# Substitutions in a minibinder against cytochrome c oxidase assembly factor 5

The target was cytochrome c oxidase assembly factor 5 from Spizellomycetales, or possibly one domain of it. Its site comprised a largely nonpolar helical face with charged edges, together with a C-terminal tail ending in acidic residues. All structures and binding outcomes described here were computed predictions, not measurements.

Target sequence: MPTCDHFYKALLTCLLKSPCVVEQRNTPRECLNPKYDENSVSPECRLAQRAYVECKTSIMNPRKRFRGPYGGRPPKEEDEEEI

Starting binder, 94 residues: LSKRIRAQARFFIRMVSSGELSPHHKRMLVNIFLRELRRYLRRTGDRDRKAKRVYRELRRKYDELDRALERGASERELARILREIIRIVRELLH

Predicted starting complex, target first:
Amino acid sequence: MPTCDHFYKALLTCLLKSPCVVEQRNTPRECLNPKYDENSVSPECRLAQRAYVECKTSIMNPRKRFRGPYGGRPPKEEDEEEI
Amino acid sequence: LSKRIRAQARFFIRMVSSGELSPHHKRMLVNIFLRELRRYLRRTGDRDRKAKRVYRELRRKYDELDRALERGASERELARILREIIRIVRELLH
């Protein structure tokens, strides 16, 4: 099973440099809350956060391949209709 | 193209270009980025034609990557697919 360490390190590094932590004096854990907008937590941190969460979810269910919450497909069929 | 998507694309390219992520982790990251791009297109009403084209191409490459991983494709084949994915996402930065 691949580890989630690289995603965790990327997320932590990004959060520690973010205005949410540096300027607003919040803990990295508090900055995971989606209420903090992109002026507080950058969009790349949010991507890293999602990658870490989905990686951890995949490890908790090891027989489920890396397919994400929708069985390995990108967005639901409803989201694919305009294509 | 929004500043949000460009920032995410730069991060995506850096992570996927890294030798530190497994091909399975890179596939997961492609899936996540596809969802972000889809969300962007729904918000803009598909007015961003470049983003729409990139989304379609990237989704095709995701399926190719997924199938290659399931059949145990060589590192060389996986690297080719991932390189094409990086090229597609990089179009968002032009």
């Amino acid at each position: 099973m691949p580890t989630c360490d690289h995603f965790y390190k990327a997320l932590l590094t990004c959060l520690l440099k973010s205005p949410c932590v540096v300027e607003q004096r919040n803990t990295p854990r508090e900055c995971l809350n989606p209420k903090y907008d992109e002026n507080s937590v950058s969009p790349e941190c949010r991507l890293a956060q999602r990658a870490y969460v989905e990686c951890k979810t995949s490890i908790m269910n090891p027989r489920k391949r890396f397919r994400g919450p929708y069985g390995g497909r990108p967005p639901k069929e409803e989201d694919e209709e305009e294509i | 193209l929004s500043k949000r998507i460009r920032a995410q694309a730069r991060f995506f390219i850096r992570m996927v270009s890294s030798g530190e992520l497994s091909p399975h982790h890179k596939r997961m990251l492609v899936n996540i980025f596809l969802r972000e791009l889809r969300r962007y297109l729904r918000r803009t009403g598909d007015r961003d034609r470049k983003a729409k084209r990139v989304y379609r191409e990237l989704r095709r490459k995701y399926d190719e990557l997924d199938r290659a991983l399931e059949r145990g494709a060589s590192e060389r084949e996986l690297a080719r697919i991932l390189r094409e994915i990086i090229r597609i996402v990089r179009e968002l930065l032009h």

Initially, binder helix 1 lay against target Phe7, Ala10, Pro43, Glu44, Leu47 and Ala48, and the following loop covered target His6. Helix 2 crossed target Arg50, Ala51, Glu54 and Cys55 and reached the tail, which helix 3 also touched. Each mutant was compared with its parent, the best design up to that point.

## His24Tyr + Glu36Gln + Arg59Asn

This mutant was predicted to bind about as avidly as the parent, which was retained. Binder Gln36 lost the glutamate's salt bridge to target Arg50, Asn59 gave up packing against target Pro74, and Tyr24 found no stable partner. The binder repositioned, bringing its Met28 against target Ala51 and its Leu29 against Phe7, which may have offset the losses.

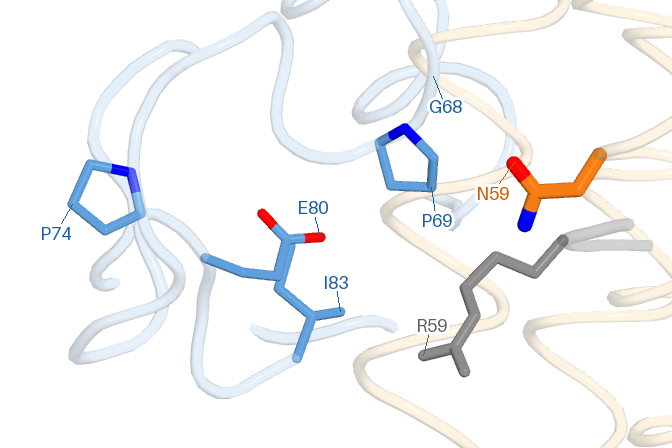
Arg59Asn near target Pro69, Pro74 and Glu80, with the old side chain gray, the new one orange and target residues blue. In every panel, a dashed line is a polar contact in that particular model; the description keeps to bonds found in a majority of the models.

## Glu20His + Arg83Asn

These substitutions left predicted binding essentially unchanged, and the parent stayed. In the binder's loop, His20 still rested against target His6 but lacked the glutamate's hydrogen bonds, suggesting that those were dispensable. Binder position 83, in helix 4, had no lasting target contact in either form.

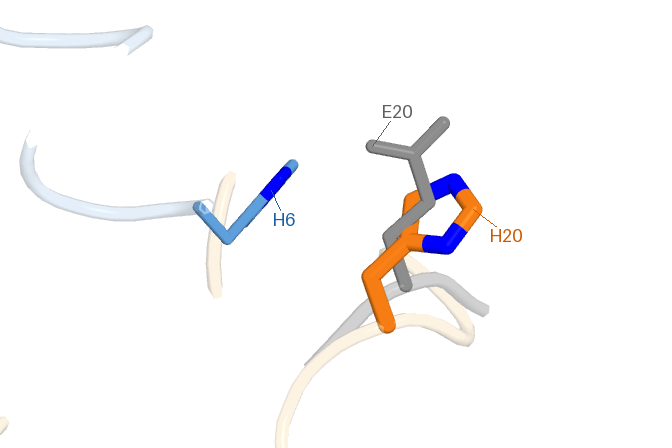
Glu20His beside target His6.

## Arg27Asp + Met28Lys

The pair reduced predicted affinity and was dropped. In helix 2, binder Met28 had lain against target Glu54 and Cys55, whereas lysine only grazed Glu54 and Ser58. Asp27 lost the arginine's faint contact with target residues 65 to 67, and the binder shifted. Replacing a nonpolar packing residue with a charged one was a plausible cost, though either substitution could have contributed.

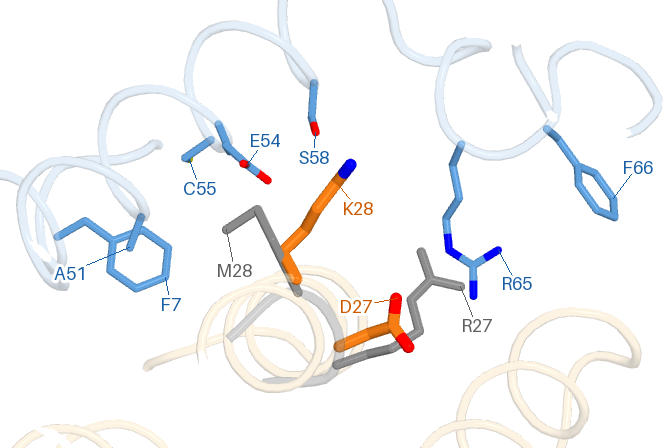
Arg27Asp + Met28Lys near target Glu54, Cys55, Ser58, Arg65 and Phe66.

## Phe11Leu + Glu20His

With these substitutions the binder was expected to bind more tightly, and it became the parent. In helix 1, binder Leu11 kept contact with target Glu44 and Leu47 but not Ala10 or Ala48. His20 stayed against target His6, and binder Arg42 gained a salt bridge to target Glu82. Because Glu20His had appeared in a neutral mutant, leucine was the likelier contributor, perhaps fitting the helical face more easily than a rigid ring.

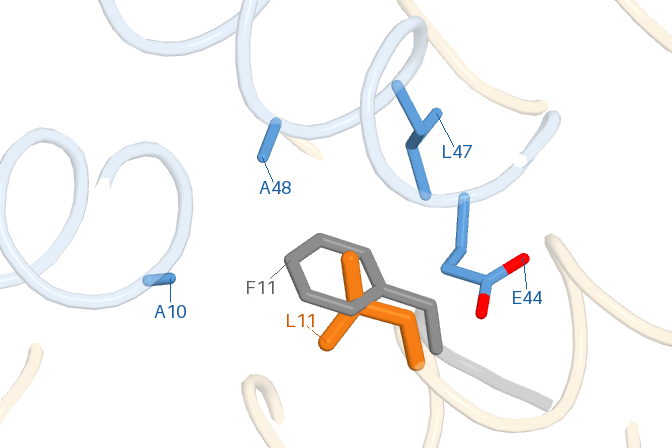
Phe11Leu among target Ala10, Glu44, Leu47 and Ala48.

## Leu11Tyr + Met28Asn + Arg35Gln

This combination was predicted to reduce affinity sharply and was discarded. Binder Tyr11 put a ring back beside target Ala48, while the short, polar Asn28 left target Phe7, Glu54 and Cys55 for Phe66. Gln35 traded a salt bridge with target Glu54 for a hydrogen bond to Arg50. The binder moved and picked up contacts around target Pro69, which apparently could not replace those on the helices.

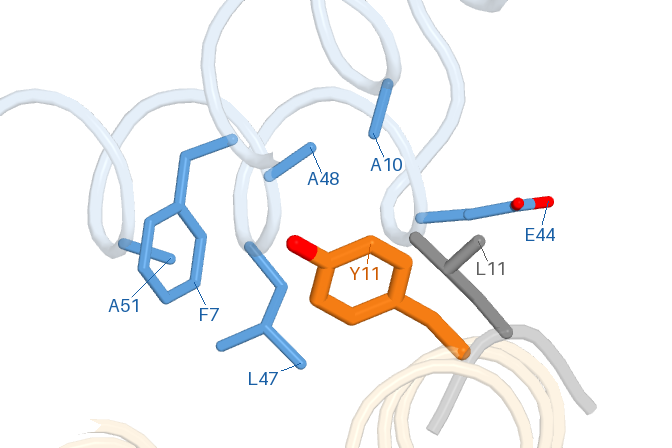
Leu11Tyr near target Glu44, Leu47 and Ala48.

## His25Phe + Ile32Leu + Glu70Leu

This mutant was modelled as binding far less avidly, so the parent stayed. Binder Phe25 kept target Phe7 but left Cys55 for Ala10, Ala48 and Ala51. Leu32 retained the isoleucine's partners, and Leu70 made no stable contact. As the binder moved, its Arg4 lost target Glu38 and Pro43, and its Gln8 lost a hydrogen bond to the Pro43 backbone. The larger ring may have drawn the binder out of register.

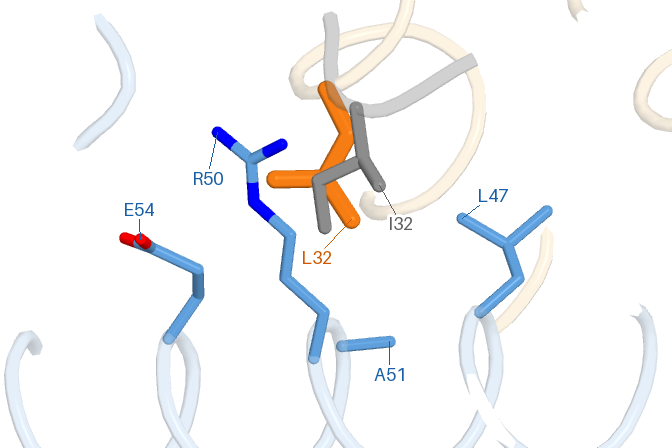
Ile32Leu against target Arg50, Ala51 and Glu54.

## Met15Lys + Met28Glu + Phe33Val

Predicted binding declined steeply, and the mutant was rejected. No reliable complex emerged, so only the parent's contacts offered clues. Binder Met15 and Met28 had both touched target Phe7, and charges there would probably suit that ring poorly. Glu28 would also have approached the like-charged target Glu54. Binder Phe33 had only brushed target Leu47.

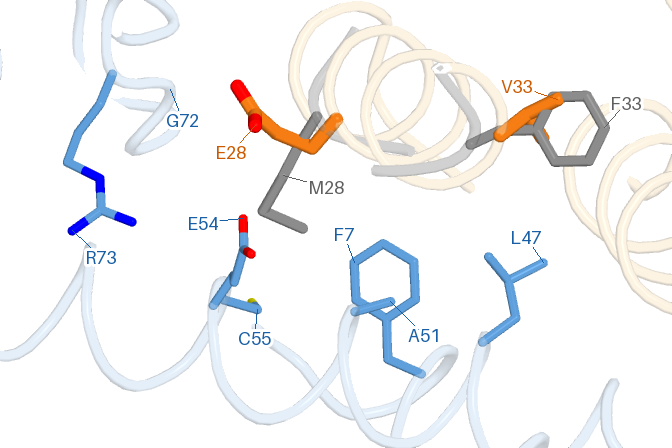
Met28Glu + Phe33Val laid onto the parent's pose, near target Phe7, Leu47, Glu54 and Cys55.

## Ala7His + Gln8Ile

These substitutions greatly reduced predicted affinity and were not kept. The mutant's placement was uncertain. In the parent, binder Ala7 had sat just beside target Glu44, and Gln8 had contacted target Pro43 and Leu47, hydrogen bonding to the proline's backbone. A bulky histidine or a beta-branched isoleucine might have crowded this meeting of helices.

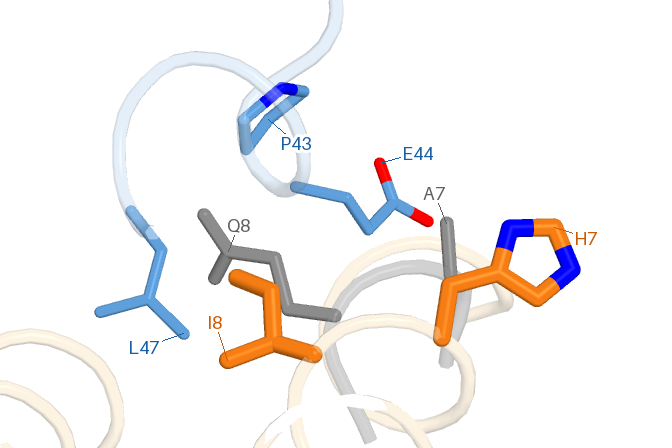
Ala7His + Gln8Ile near target Pro43, Glu44 and Leu47.

## Ile5Met + His25Gln + Asp46Tyr

This mutant was expected to bind more tightly and became the parent. Binder Gln25 stayed against target Phe7 and hydrogen bonded to the Thr3 backbone. In a binder loop, Tyr46 reached target Glu82 and Ile83, where aspartate had made no stable contact; removing a negative charge near the acidic tail may also have helped. Binder Arg42 switched from target Glu82 to Asp79, Gln8 lost target Pro43, and Met5 stayed off the interface. The separate contributions were unresolved.

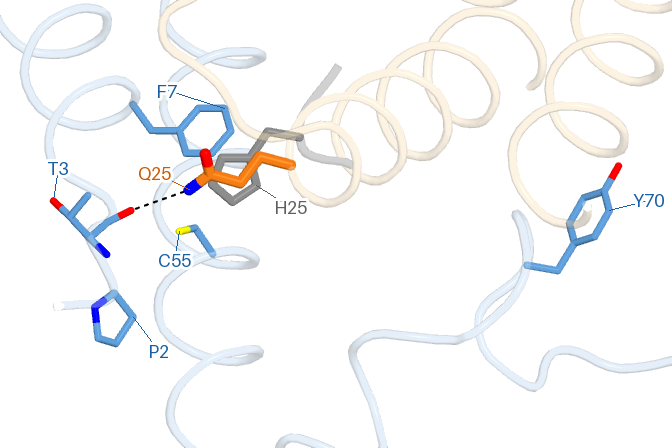
His25Gln near target Thr3, Phe7 and Cys55.

## Arg4Tyr + Asn31Met + Lys52Met

The three were predicted to weaken binding greatly and were dropped. No dependable pose was found. Binder Arg4 had touched target Pro43 and formed a salt bridge with Glu38, which tyrosine could not reproduce. Binder Asn31 had grazed target Tyr70, and Lys52 had met target Ile83. Losing positive charges near acidic parts of the target was one possible cause.

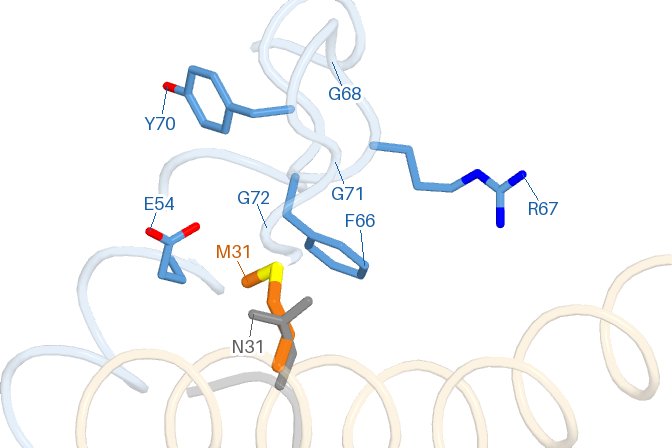
Asn31Met near target Tyr70, Gly71 and Gly72.

## Gln8Met + Val54Ile

This mutant was predicted to bind more avidly and took over as parent. Binder Met8 covered both target Pro43 and Leu47, where glutamine had retained only Leu47. A flexible, unbranched, nonpolar chain plausibly suited that patch. Binder Gln25 gained a hydrogen bond to target Tyr70, while Leu11 lost a contact with target Ala48. Ile54 had no stable target contact, although an effect within the binder remained possible.

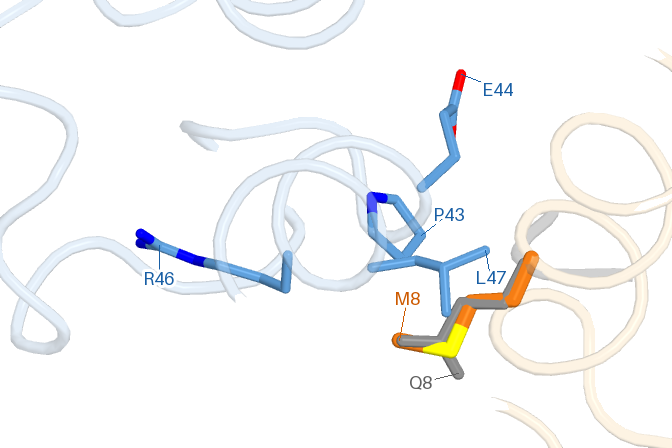
Gln8Met against target Pro43 and Leu47.

## Phe12Tyr + Glu84Gln

The predicted result was a large decline, and the parent was retained. The mutant could not be placed reliably. Binder Phe12, in helix 1, had only skimmed target Leu47, and Glu84, in helix 4, had no stable target partner. Those contacts did not explain the loss.

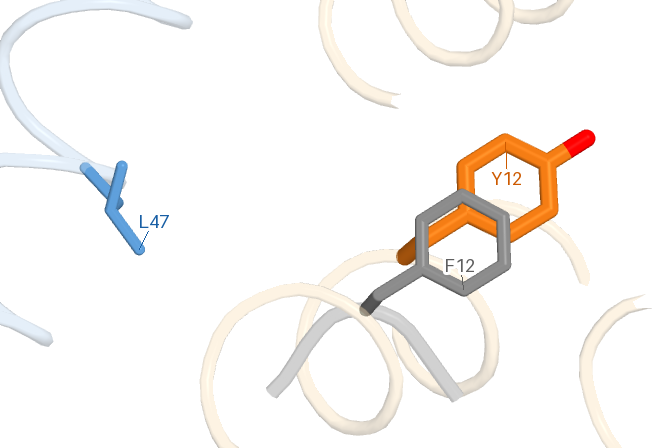
Phe12Tyr beside target Leu47.

## Phe12Tyr + Glu91Arg

This pair strongly reduced predicted affinity and was discarded, again without a trustworthy pose. The charge reversal at binder position 91 involved a helix 4 residue with no lasting target contact, which pointed toward the shared tyrosine.

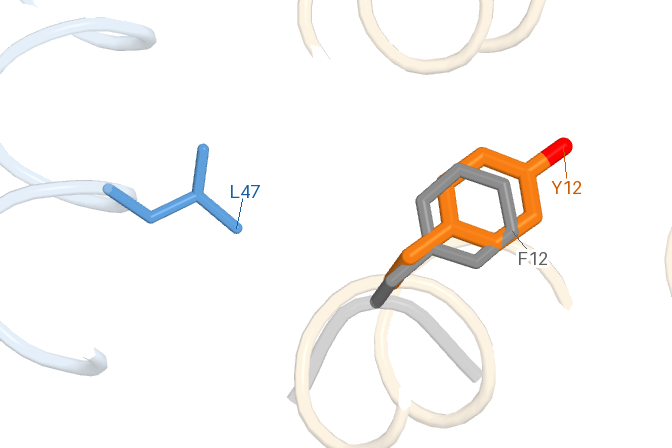
Phe12Tyr with target Leu47.

## Phe12Tyr + Val89Ala

With this pair the binder was expected to bind far less tightly, and the parent stayed. Binder Val89 had not engaged the target, and no reliable complex formed. The recurring loss implicated Tyr12, although it was never tested alone. Its hydroxyl may have been poorly accommodated within the binder or next to the nonpolar target Leu47.

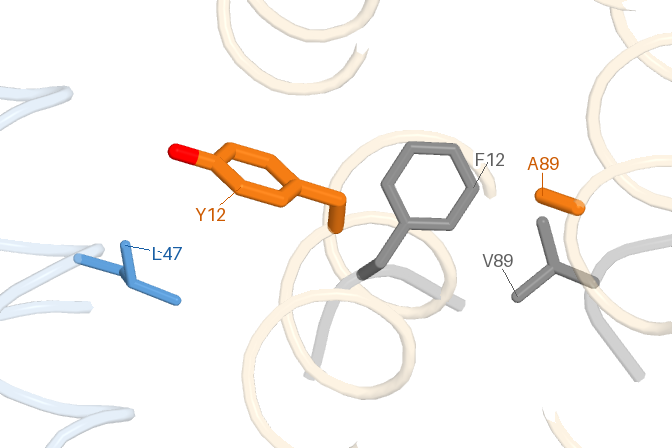
Phe12Tyr + Val89Ala, with target Leu47 drawn.

## Leu21Glu + Asp66Asn

These substitutions were predicted to lower affinity greatly and were rejected. Binder Glu21 still touched target His6 and Phe7, but put a carboxylate where leucine had offered a nonpolar surface. In helix 3, Asn66 lost the aspartate's salt bridge to target Arg67 and only brushed Arg73. Either change could have outweighed the new contacts of binder Leu29 with target Phe7 and binder Lys52 with target Ile83.

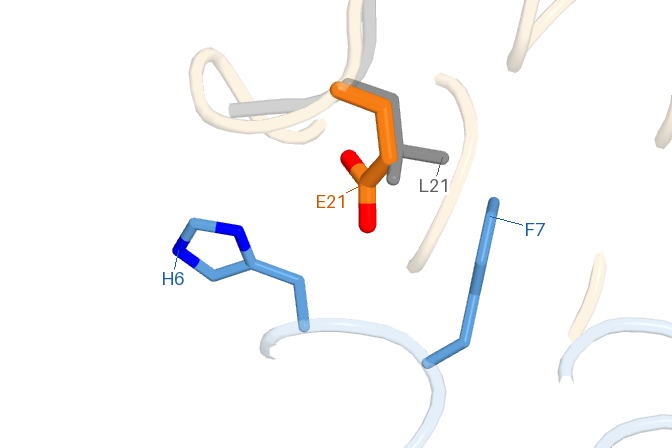
Leu21Glu against target His6 and Phe7.

## Phe12Tyr + Ile32Val + Asp66Met

This mutant was modelled as binding far less avidly and was set aside, with no credible pose. Valine shortened binder Ile32, which had rested on target Arg50, Ala51 and Glu54, and Met66 could not form the salt bridge to target Arg67. With the suspect Tyr12 also present, neither could be judged separately.

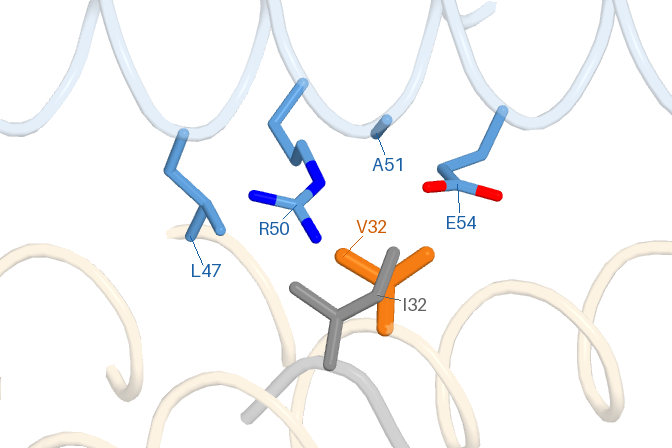
Ile32Val near target Arg50, Ala51 and Glu54.

## Leu21Met + Arg27Asn

Predicted binding fell sharply, and the parent was kept. The mutant's position was unresolved. In the parent, binder Arg27 had hydrogen bonded to the backbone of target Pro69, Tyr70 and Gly71, despite the nearby positive charge of target Arg67. Asparagine was probably too short to do the same. Met21 remained nonpolar but may have fitted target His6 and Phe7 less well than leucine.

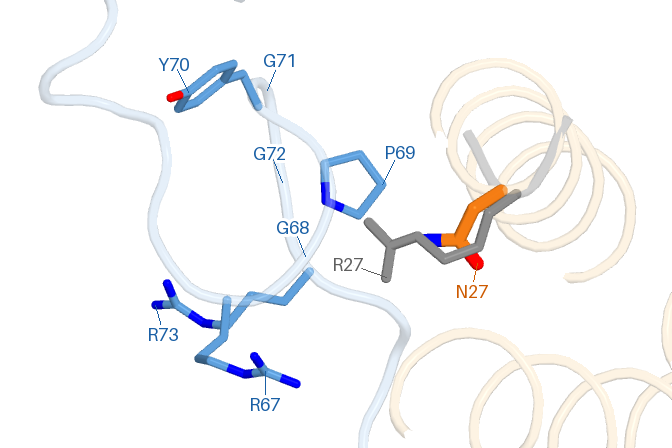
Arg27Asn near target Arg67, Pro69, Tyr70 and Gly71.

## Leu11Phe + Ile32Val

These substitutions markedly reduced predicted affinity and were dropped. Binder Phe11 regained target Ala10 and Ala48, while Val32 lost target Arg50 and Ala51, keeping only Glu54. The binder shifted, breaking its Ala7 contact with target Glu44, its His24 contact with target Tyr70 and its Gln25 hydrogen bond to that tyrosine. Adding bulk on one helix while removing it from the next may have tilted the binding face.

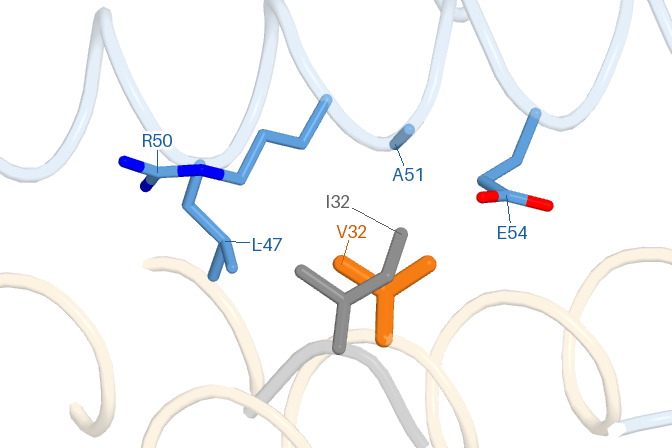
Ile32Val beside target Leu47, Arg50, Ala51 and Glu54.

## Met15Leu + Lys50Glu + Lys52Ile

This mutant was expected to bind about as tightly, so the parent stayed. Binder Leu15 lost target Phe7 and only grazed Ala10, while neither Glu50 nor Ile52 made a stable contact. Binder His24 and Gln25 lost target Tyr70, and Leu29 gained target Leu47. These contacts therefore seemed open to some rearrangement.

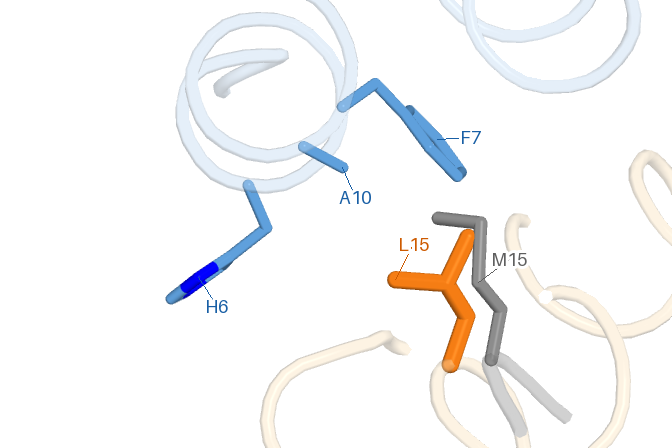
Met15Leu near target His6, Phe7 and Ala10.

## The final design

The best design was the Gln8Met + Val54Ile mutant, which also carried Ile5Met, Phe11Leu, Glu20His, His25Gln and Asp46Tyr. Its interface was modelled with confidence, and it was predicted to bind far better than the starting binder.

Final sequence: LSKRMRAMARLFIRMVSSGHLSPHQKRMLVNIFLRELRRYLRRTGYRDRKAKRIYRELRRKYDELDRALERGASERELARILREIIRIVRELLH

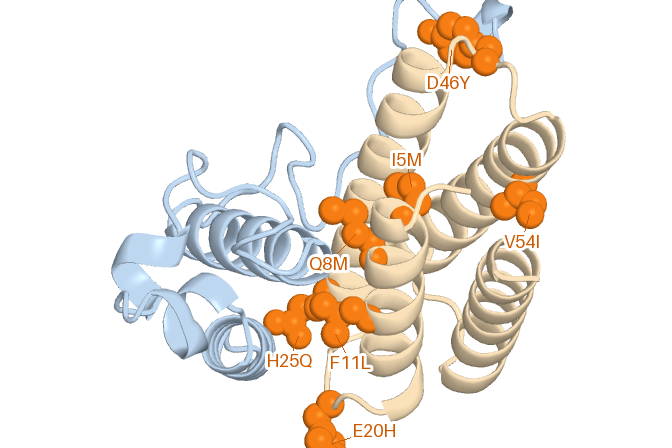
The final complex, with the target pale blue, the binder pale orange and side chains that differ from the start shown as orange spheres.

## What the predictions favored

On the target's helical face, the predictions favored nonpolar side chains of a particular shape. Binder Met8 and Leu11 covered target Pro43, Glu44 and Leu47; Met15, Leu21 and Met28 surrounded target Phe7; and Ile32 sat on target Arg50, Ala51 and Glu54. Position 15 appeared to tolerate leucine, and position 25 did best with glutamine, which hydrogen bonded to the target's Thr3 backbone and Tyr70.

Around that face, the favored design used long polar side chains and complementary charges. Binder Arg4 lay against target Glu38 and Pro43, Arg27 held the backbone of target Pro69 to Gly71, Arg35 paired with target Glu54, and Asp66 paired with target Arg67. Binder Arg38, Arg42, Tyr46 and Arg59 met the acidic tail, although the first three of these arginine and tyrosine positions were never replaced once in place, and Arg59Asn had been tolerated in the starting binder.

The predictions disfavored Tyr12 most consistently. Losses also accompanied an aromatic ring at binder position 11, phenylalanine at 25, isoleucine at 8, lysine at 15, polar or charged residues at 28, and every replacement tried at 4, 21, 27, 32, 35 and 66. Because substitutions always came in groups, these preferences remained inferences.